# Designing a minibinder for urease subunit gamma

The target was urease subunit gamma from Nitrososphaerota.

Target sequence: MIYIKITVKGEPDTSPFTKIHQYSTKTDEEIFINSAIMIKDRLNRNLKININEAITIYSEFIVSELRKGRPIEQIQKNAACILRPEQVMIGVPETLRTISFEVTLDDESMNLIVLNTPIQISDYILKST

Starting binder sequence: SLSDEEIEEIAAAFREFAYDKLSKGVPVSSLYIMLLKHVDVNSALFNRLQEVLQEVAEELERQ

Structure prediction before any mutation:
Amino acid sequence: MIYIKITVKGEPDTSPFTKIHQYSTKTDEEIFINSAIMIKDRLNRNLKININEAITIYSEFIVSELRKGRPIEQIQKNAACILRPEQVMIGVPETLRTISFEVTLDDESMNLIVLNTPIQISDYILKST
Amino acid sequence: SLSDEEIEEIAAAFREFAYDKLSKGVPVSSLYIMLLKHVDVNSALFNRLQEVLQEVAEELERQ
């Protein structure tokens, strides 16, 4: 069982939003993992991904690292390096300014992972807002 | 919920709107914020409109 509550806060002019992903069965978990694989294939083909695909990539990375027993602080550091601005559609870096992941695996206690500006924002783009 | 046909009708209208605004110098980020305010980010409509915005921005960048 995988339960993820994602809270996203973007630029000051945007409202925060929440996504909930729940994968109750092993089949559901396999669908989640396969979705991430398909998105990684898009990135390997130099295609840009949208905001929901980016969130999926971060979510799968975090779940994988938690299952390996990696410390939270290391997960946050490594996750902040997995997507570059040229890999995502316009607006995605500015929208994903702060992402919190409340992850519960099986019956374990919730893990909180917070990413701050995980996709580099150009000063040029910031001045255009 | 919206059908695929309804989504494409909205996308076509949004494409014209985005082309007009971006060509007049409106920042792409302003249009993206507008989408976040008015369209459920979890919807197929949002995904489609984000794609349209990307396509128009890239088209105008090449001009």

All structures and effects described here are a computational model's predictions, plausible but untested by experiment.

## Round 1: Tyr32Leu

Tyr32Leu, in the binder's second helix, is expected to leave affinity about the same. The starting design had no reliable placement on the target, whereas this variant settled with its leucine against the target's Ile51, Val92 and Thr95. That largely nonpolar contact brought no clear advantage, so the starting design remained the baseline.

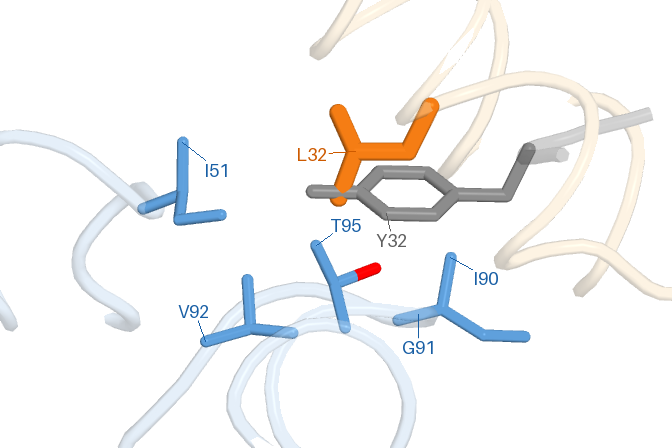
Tyr32Leu, with the old side chain in gray, the new one in orange, and target residues Ile51, Ile90, Gly91, Val92 and Thr95 in blue. Throughout, dashed lines are the polar contacts of just the one model drawn; some don't hold up in repeat predictions, and the text doesn't count them.

## Round 2: Pro27His

No real change in affinity is expected from Pro27His. It replaced a rigid proline in the loop before the second helix with a more flexible, polar residue, but the binder's position stayed uncertain and the substitution was dropped.

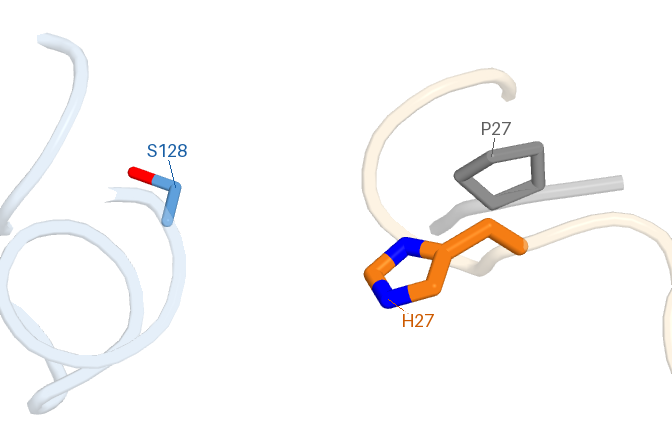
Pro27His, shown with the target's Ser128.

## Round 3: Val41Arg

Val41Arg is expected to reduce affinity. A small hydrophobic side chain in the loop between the binder's second and third helices became long and charged. Neither version docked convincingly, so no particular contact could be blamed. Valine stayed.

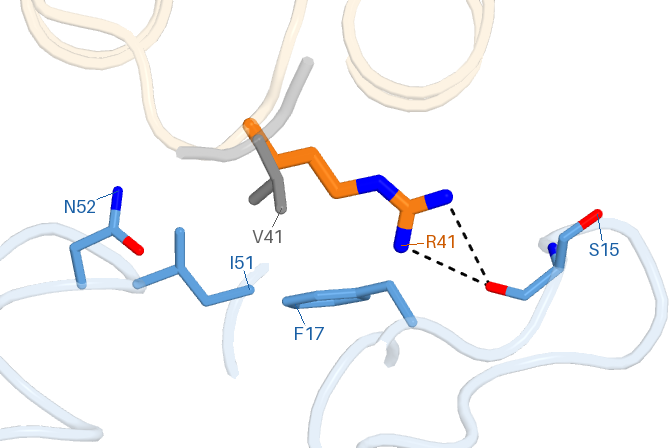
Val41Arg among target residues Ser15, Phe17, Ile51 and Asn52.

## Round 4: Val28Phe

Lower affinity is also expected from Val28Phe, which put an aromatic ring at the start of the second helix. The binding geometry remained unresolved, leaving the loss unexplained, and the baseline held.

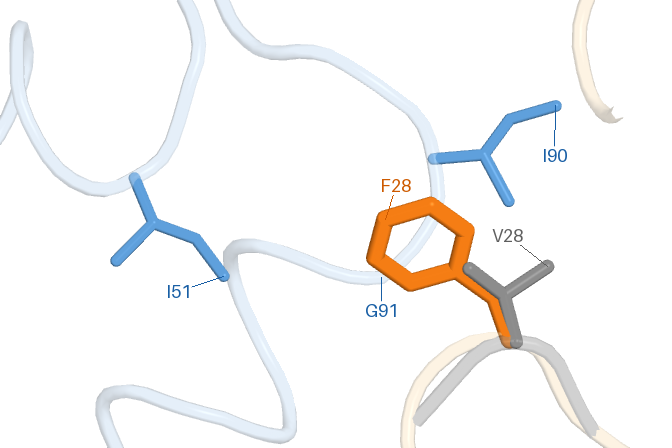
Val28Phe near target residues Ile51, Ile90 and Gly91, with the old binder laid onto the new pose.

## Round 5: Lys37Arg + Phe46Val

Together, Lys37Arg + Phe46Val are expected to make little difference to affinity. The first preserved a positive charge in the second helix, and the second shrank a hydrophobic side chain in the third. No dependable interface emerged, and neither was kept.

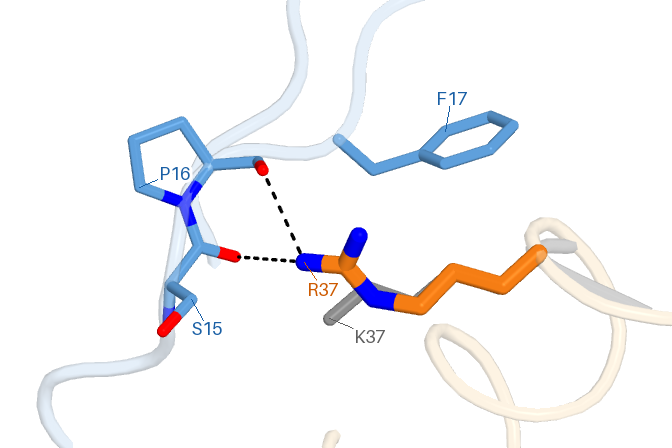
Lys37Arg near target residues Ser15, Pro16 and Phe17, with the old binder superimposed on the new pose.

## Round 6: Gln54Met

In the third helix, Gln54Met is expected to reduce affinity. Methionine offered similar reach without glutamine's hydrogen-bonding amide, but with both placements uncertain, it was unclear whether that mattered. Glutamine was retained.

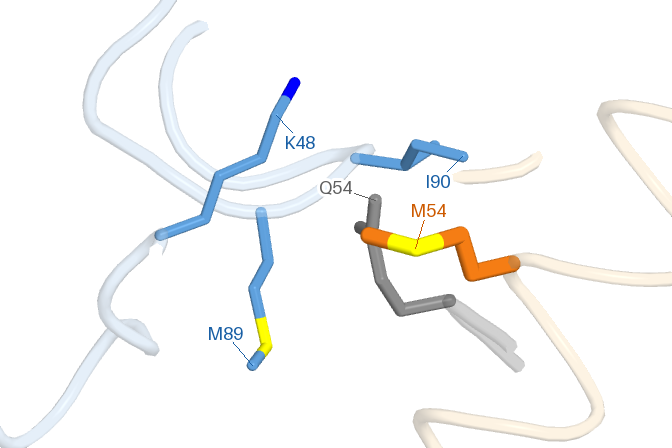
Gln54Met with the target's Lys48, Met89 and Ile90.

## Round 7: Ala12Lys

Affinity is expected to stay roughly level with Ala12Lys. Adding a positive charge to the first helix did not give the binder a defined seat on the target, and the baseline was unchanged.

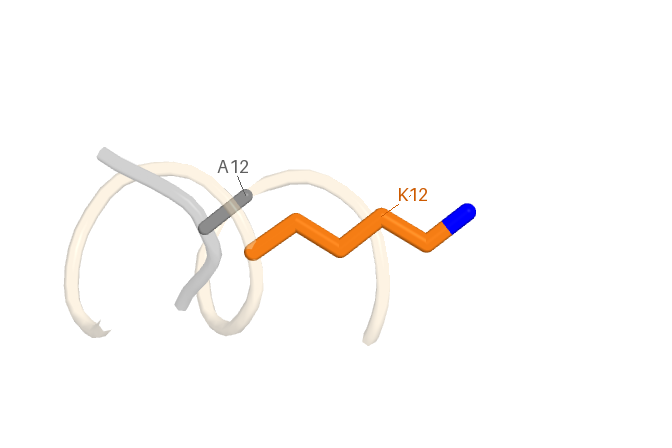
Ala12Lys, with no target residue close enough to be drawn.

## Round 8: Glu51Asp

Glu51Asp, in the binder's third helix, is expected to lower affinity. It kept the negative charge on a side chain one carbon shorter. There were no trustworthy contacts to account for the decline, and the variant was set aside.

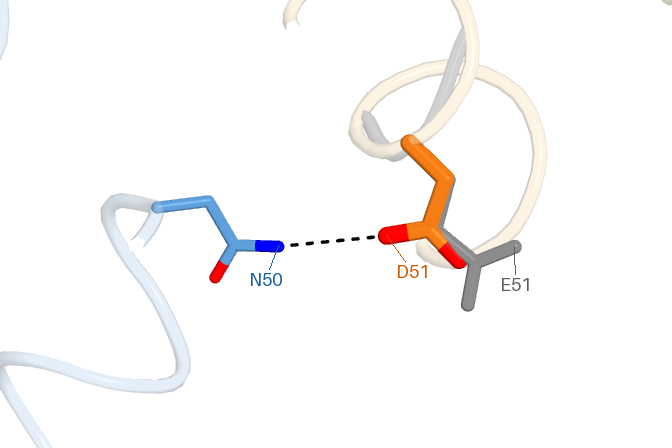
Glu51Asp and the target's Asn50, with the old binder overlaid on the new pose.

## Round 9: Val28Trp

With Val28Trp, expected affinity was essentially unchanged. The binder still lacked a clear placement, and valine stayed. Since tryptophan is larger than the phenylalanine that fared worse in round 4, size alone did not explain the results at this position.

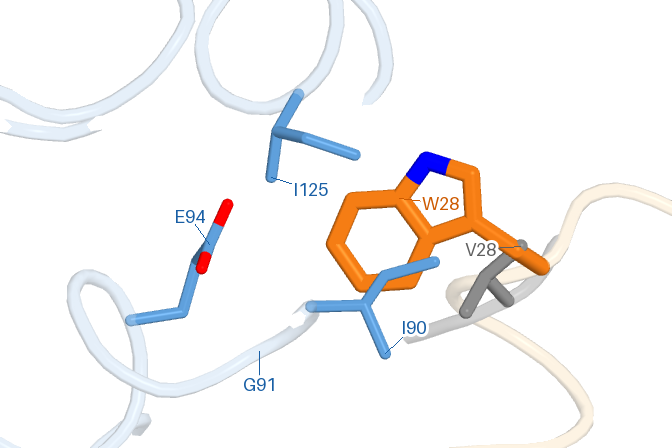
Val28Trp alongside target residues Ile90, Gly91, Glu94 and Ile125.

## Round 10: Ile33Arg

Ile33Arg is expected to enhance affinity. Where the baseline had no settled orientation, this variant docked with its new arginine, in the second helix, forming a salt bridge to the target's Glu11. Isoleucine could offer nothing to a carboxylate, so the charge pairing probably helped to anchor the binder. This design became the baseline.

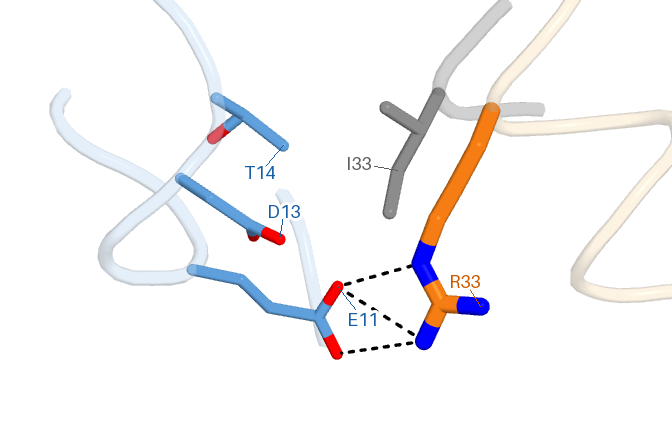
Ile33Arg with the target's Glu11, Asp13 and Thr14.

## Round 11: Leu22Lys + Leu53Ala

The pair Leu22Lys + Leu53Ala is expected to reduce affinity. In the baseline, the binder's Leu22 in the first helix only grazed the target's Lys127, and Leu53 in the third just reached the target's Ile90. Even so, replacing them left the docking uncertain. The leucines may have supported the binder's own helical bundle, though their roles were not separated here. Both were retained.

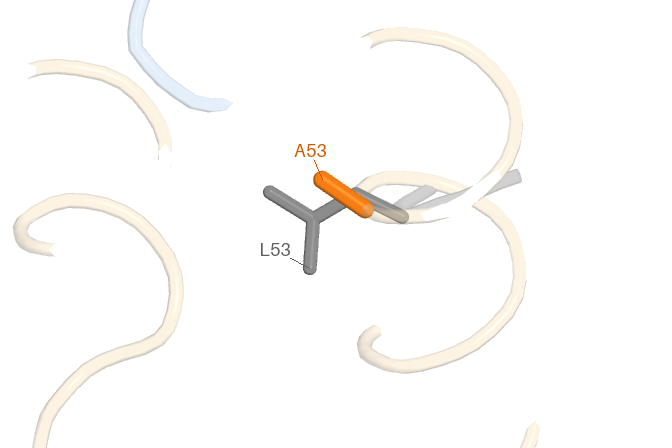
Leu53Ala, with no target residue near enough to appear.

## Round 12: Arg33Ser

A drop in affinity is expected from Arg33Ser. The salt bridge to the target's Glu11 disappeared, and the short, neutral serine found no lasting partner. This suggested that the gain in round 10 came from arginine's charge and reach, beyond simply removing isoleucine. Arginine stayed.

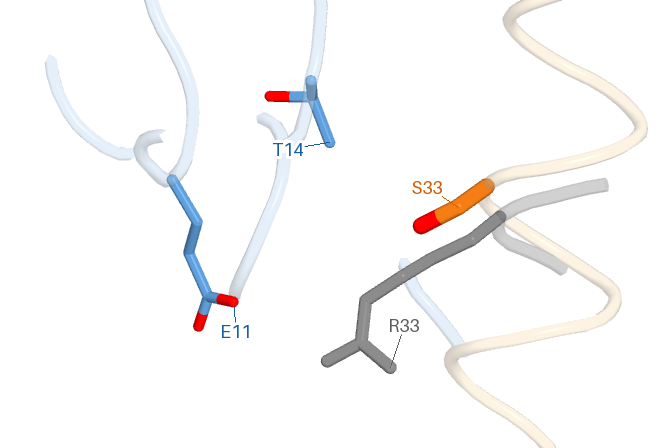
Arg33Ser beside target residues Glu11 and Thr14.

## Round 13: Phe46Lys + Leu53Glu

Phe46Lys + Leu53Glu is expected to reduce affinity sharply. The binder's Phe46 had rested against the target's Ile51, while its Leu53 had brushed the target's Ile90. With both third-helix positions charged, the binder no longer docked reliably. Burying charges against nonpolar surfaces is costly and was a likely cause, although the damage could not be assigned to either substitution alone. The pair was discarded.

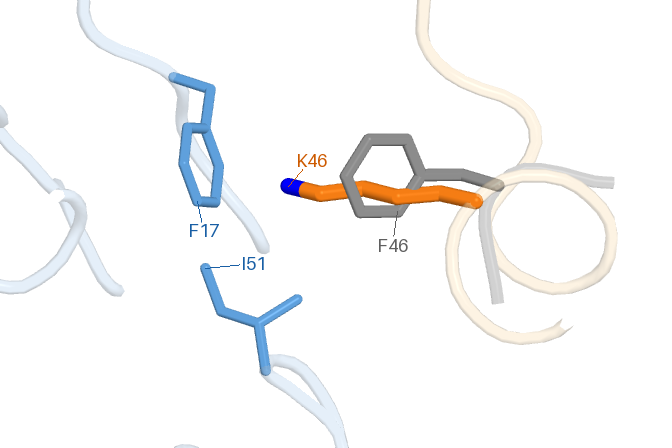
Phe46Lys with the target's Phe17 and Ile51, the variant laid onto the earlier design's pose.

## Round 14: Val28Ala + Tyr32Phe

Val28Ala + Tyr32Phe, both in the second helix, are expected to enhance affinity greatly. Valine had contacted the target's Ile90 and Leu126, and alanine kept only Ile90. Tyrosine had lain against the target's Ile90 and Gly91 and hydrogen-bonded to Thr95, whereas phenylalanine nestled against Ile51, Gly91 and Thr95.

Elsewhere, the binder's Gln50 lost a hydrogen bond to the backbone of the target's Ile90, and the binder's Glu51 lost contact with the target's Met89. Trimming the two side chains may have let the helix fit this mostly nonpolar patch well enough to outweigh those losses. Neither substitution was tried alone, and they entered the baseline together.

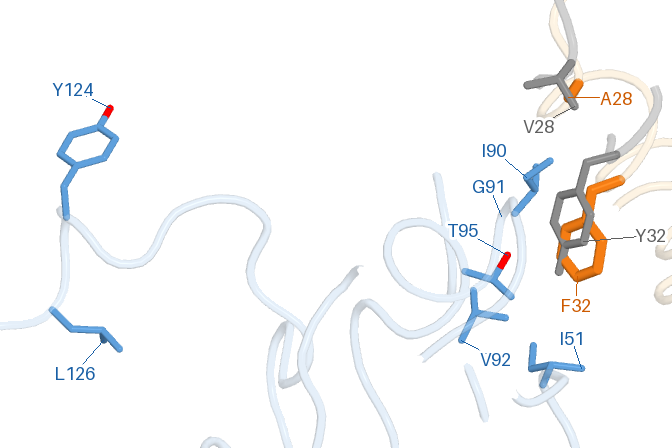
Val28Ala + Tyr32Phe amid target residues including Ile51, Ile90, Gly91, Thr95 and Leu126.

## Round 15: Ser29Leu

A large gain in affinity is expected from Ser29Leu. Serine, early in the second helix, had made only glancing contact with the target's Ile90 and Glu94, while leucine sat against Glu94. Although glutamate is charged at its tip, its stem is nonpolar, and leucine plausibly covered surface that serine was too short to reach. The substitution was carried forward.

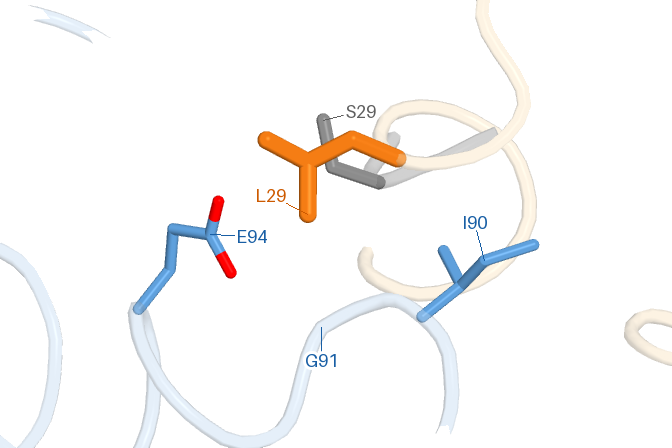
Ser29Leu with target residues Ile90, Gly91 and Glu94.

## Round 16: Arg33Ser

Repeated on the updated baseline, Arg33Ser is again expected to reduce affinity. This time serine hydrogen-bonded to the backbone of the target's Asp13, and the binder's Leu36 gained contact with the target's Phe17. These apparently did not make up for the lost salt bridge to the target's Glu11, so arginine was kept.

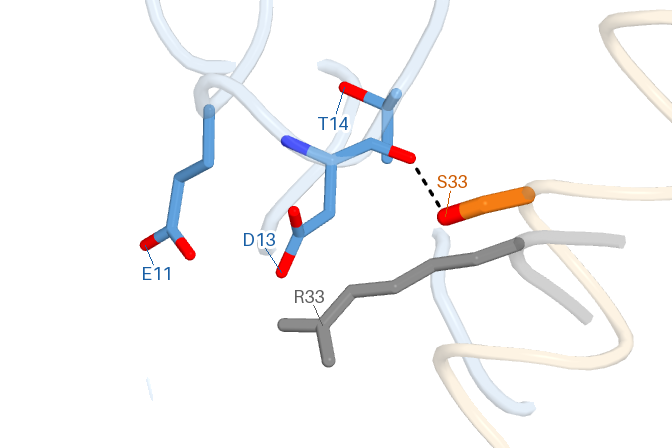
Arg33Ser near the target's Glu11, Asp13 and Thr14.

## Round 17: Gln50Leu

Gln50Leu, in the third helix, is expected to weaken affinity. Leucine preserved glutamine's contacts with the target's Asn50 and Met89, but could not reproduce its hydrogen bond to the backbone of the target's Ile51. The backbone hydrogen bond from the binder's Val41 to the target's Asn52 also vanished.

The binder's Phe32, Leu36 and Leu53 gained packing against the target's Ile51, Thr14 and Ile90, respectively. The hydrogen bonds seemed to be worth more than this added contact, and the baseline kept its glutamine.

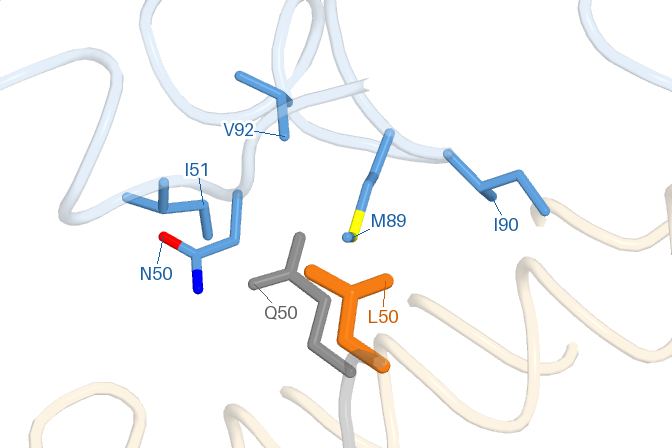
Gln50Leu among target residues Asn50, Ile51, Met89, Ile90 and Val92.

## Round 18: Leu53Val

Leu53Val is expected to have little effect on affinity. The shorter side chain gave up leucine's marginal contact with the target's Ile90, and the binder's Phe32 also lost touch with that residue. This third-helix position evidently tolerated a smaller branched hydrophobe, but with nothing gained, leucine stayed.

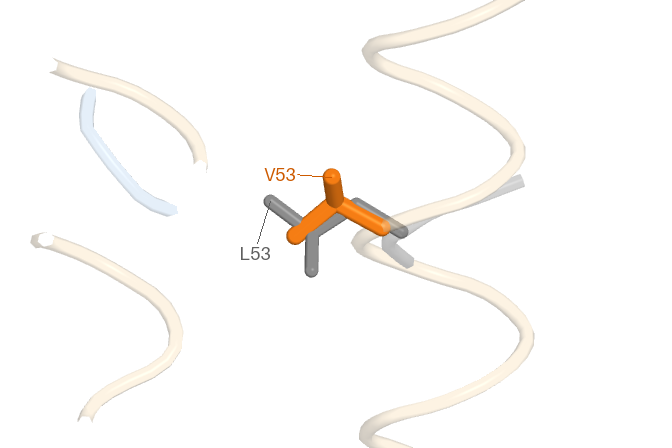
Leu53Val, with no target residue within drawing range.

## Round 19: Ala28Leu + Phe32Gln

A steep reduction in affinity is expected from Ala28Leu + Phe32Gln. In the baseline, both original side chains lay against the target's Ile90, and the phenylalanine also covered Gly91. The variant had no dependable placement. Crowding by leucine, loss of the nonpolar ring, or both could have been responsible, and the pair was rejected.

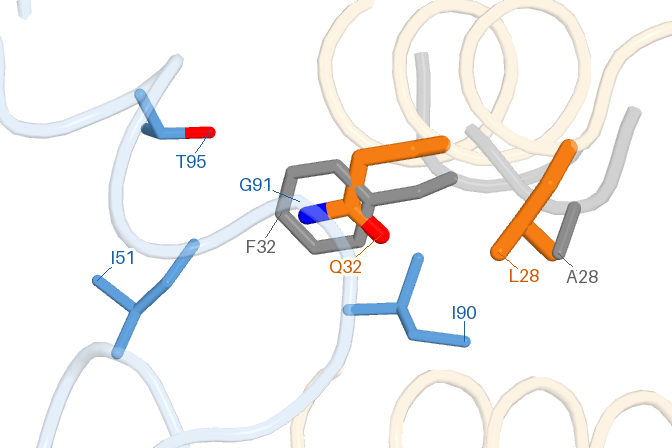
Ala28Leu + Phe32Gln with the target's Ile51, Ile90, Gly91 and Thr95.

## Val28Ala + Ser29Leu + Tyr32Phe + Ile33Arg

The best design was the baseline established in round 15, with all four of its substitutions in the second helix. It had a confidently modelled interface and is expected to bind far more strongly than the starting design.

Final binder sequence: SLSDEEIEEIAAAFREFAYDKLSKGVPALSLFRMLLKHVDVNSALFNRLQEVLQEVAEELERQ

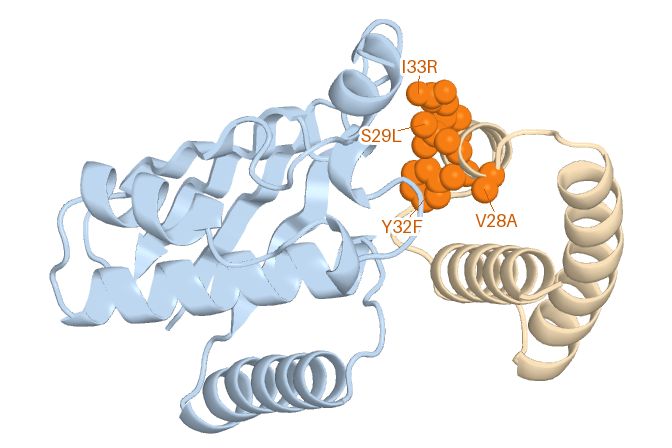
The whole final complex, with the target in pale blue, the binder in pale orange, and side chains that differ from the start as orange spheres.

## What this target wants from a binder

The predictions favored a nonpolar face on the binder's second helix, with Ala28 against the target's Ile90, Phe32 over the target's Ile90 and Gly91, and Leu29 along the target's Glu94. The evidence for a small side chain at binder position 28 and a nonpolar ring at 32 applied to them as a pair. Beside that face, position 33 did best with a long, positive arginine that could reach the target's Glu11.

The following loop and third helix supplied the rest of the modelled interface. In the loop, the binder's Val41 touched the target's Phe17 and made a backbone hydrogen bond to Asn52, while the binder's Asn42 hydrogen-bonded to the target's Lys19 and Thr18 backbone. In the helix, Phe46 covered the target's Ile51, and Asn47 hydrogen-bonded to the target's Asn52. The binder's Gln50 and Gln54 both leaned on the target's Met89 and bonded to the target backbone at Ile51 and Ile90, respectively. The binder's two asparagines were never varied, so their importance rested on contacts alone.

The predictions argued against serine at binder position 33, arginine at 41, and trading the amide at 50 or 54 for a hydrophobic side chain. The largest expected losses came from charging binder positions 46 and 53 together, and from combining a larger residue at 28 with a polar one at 32.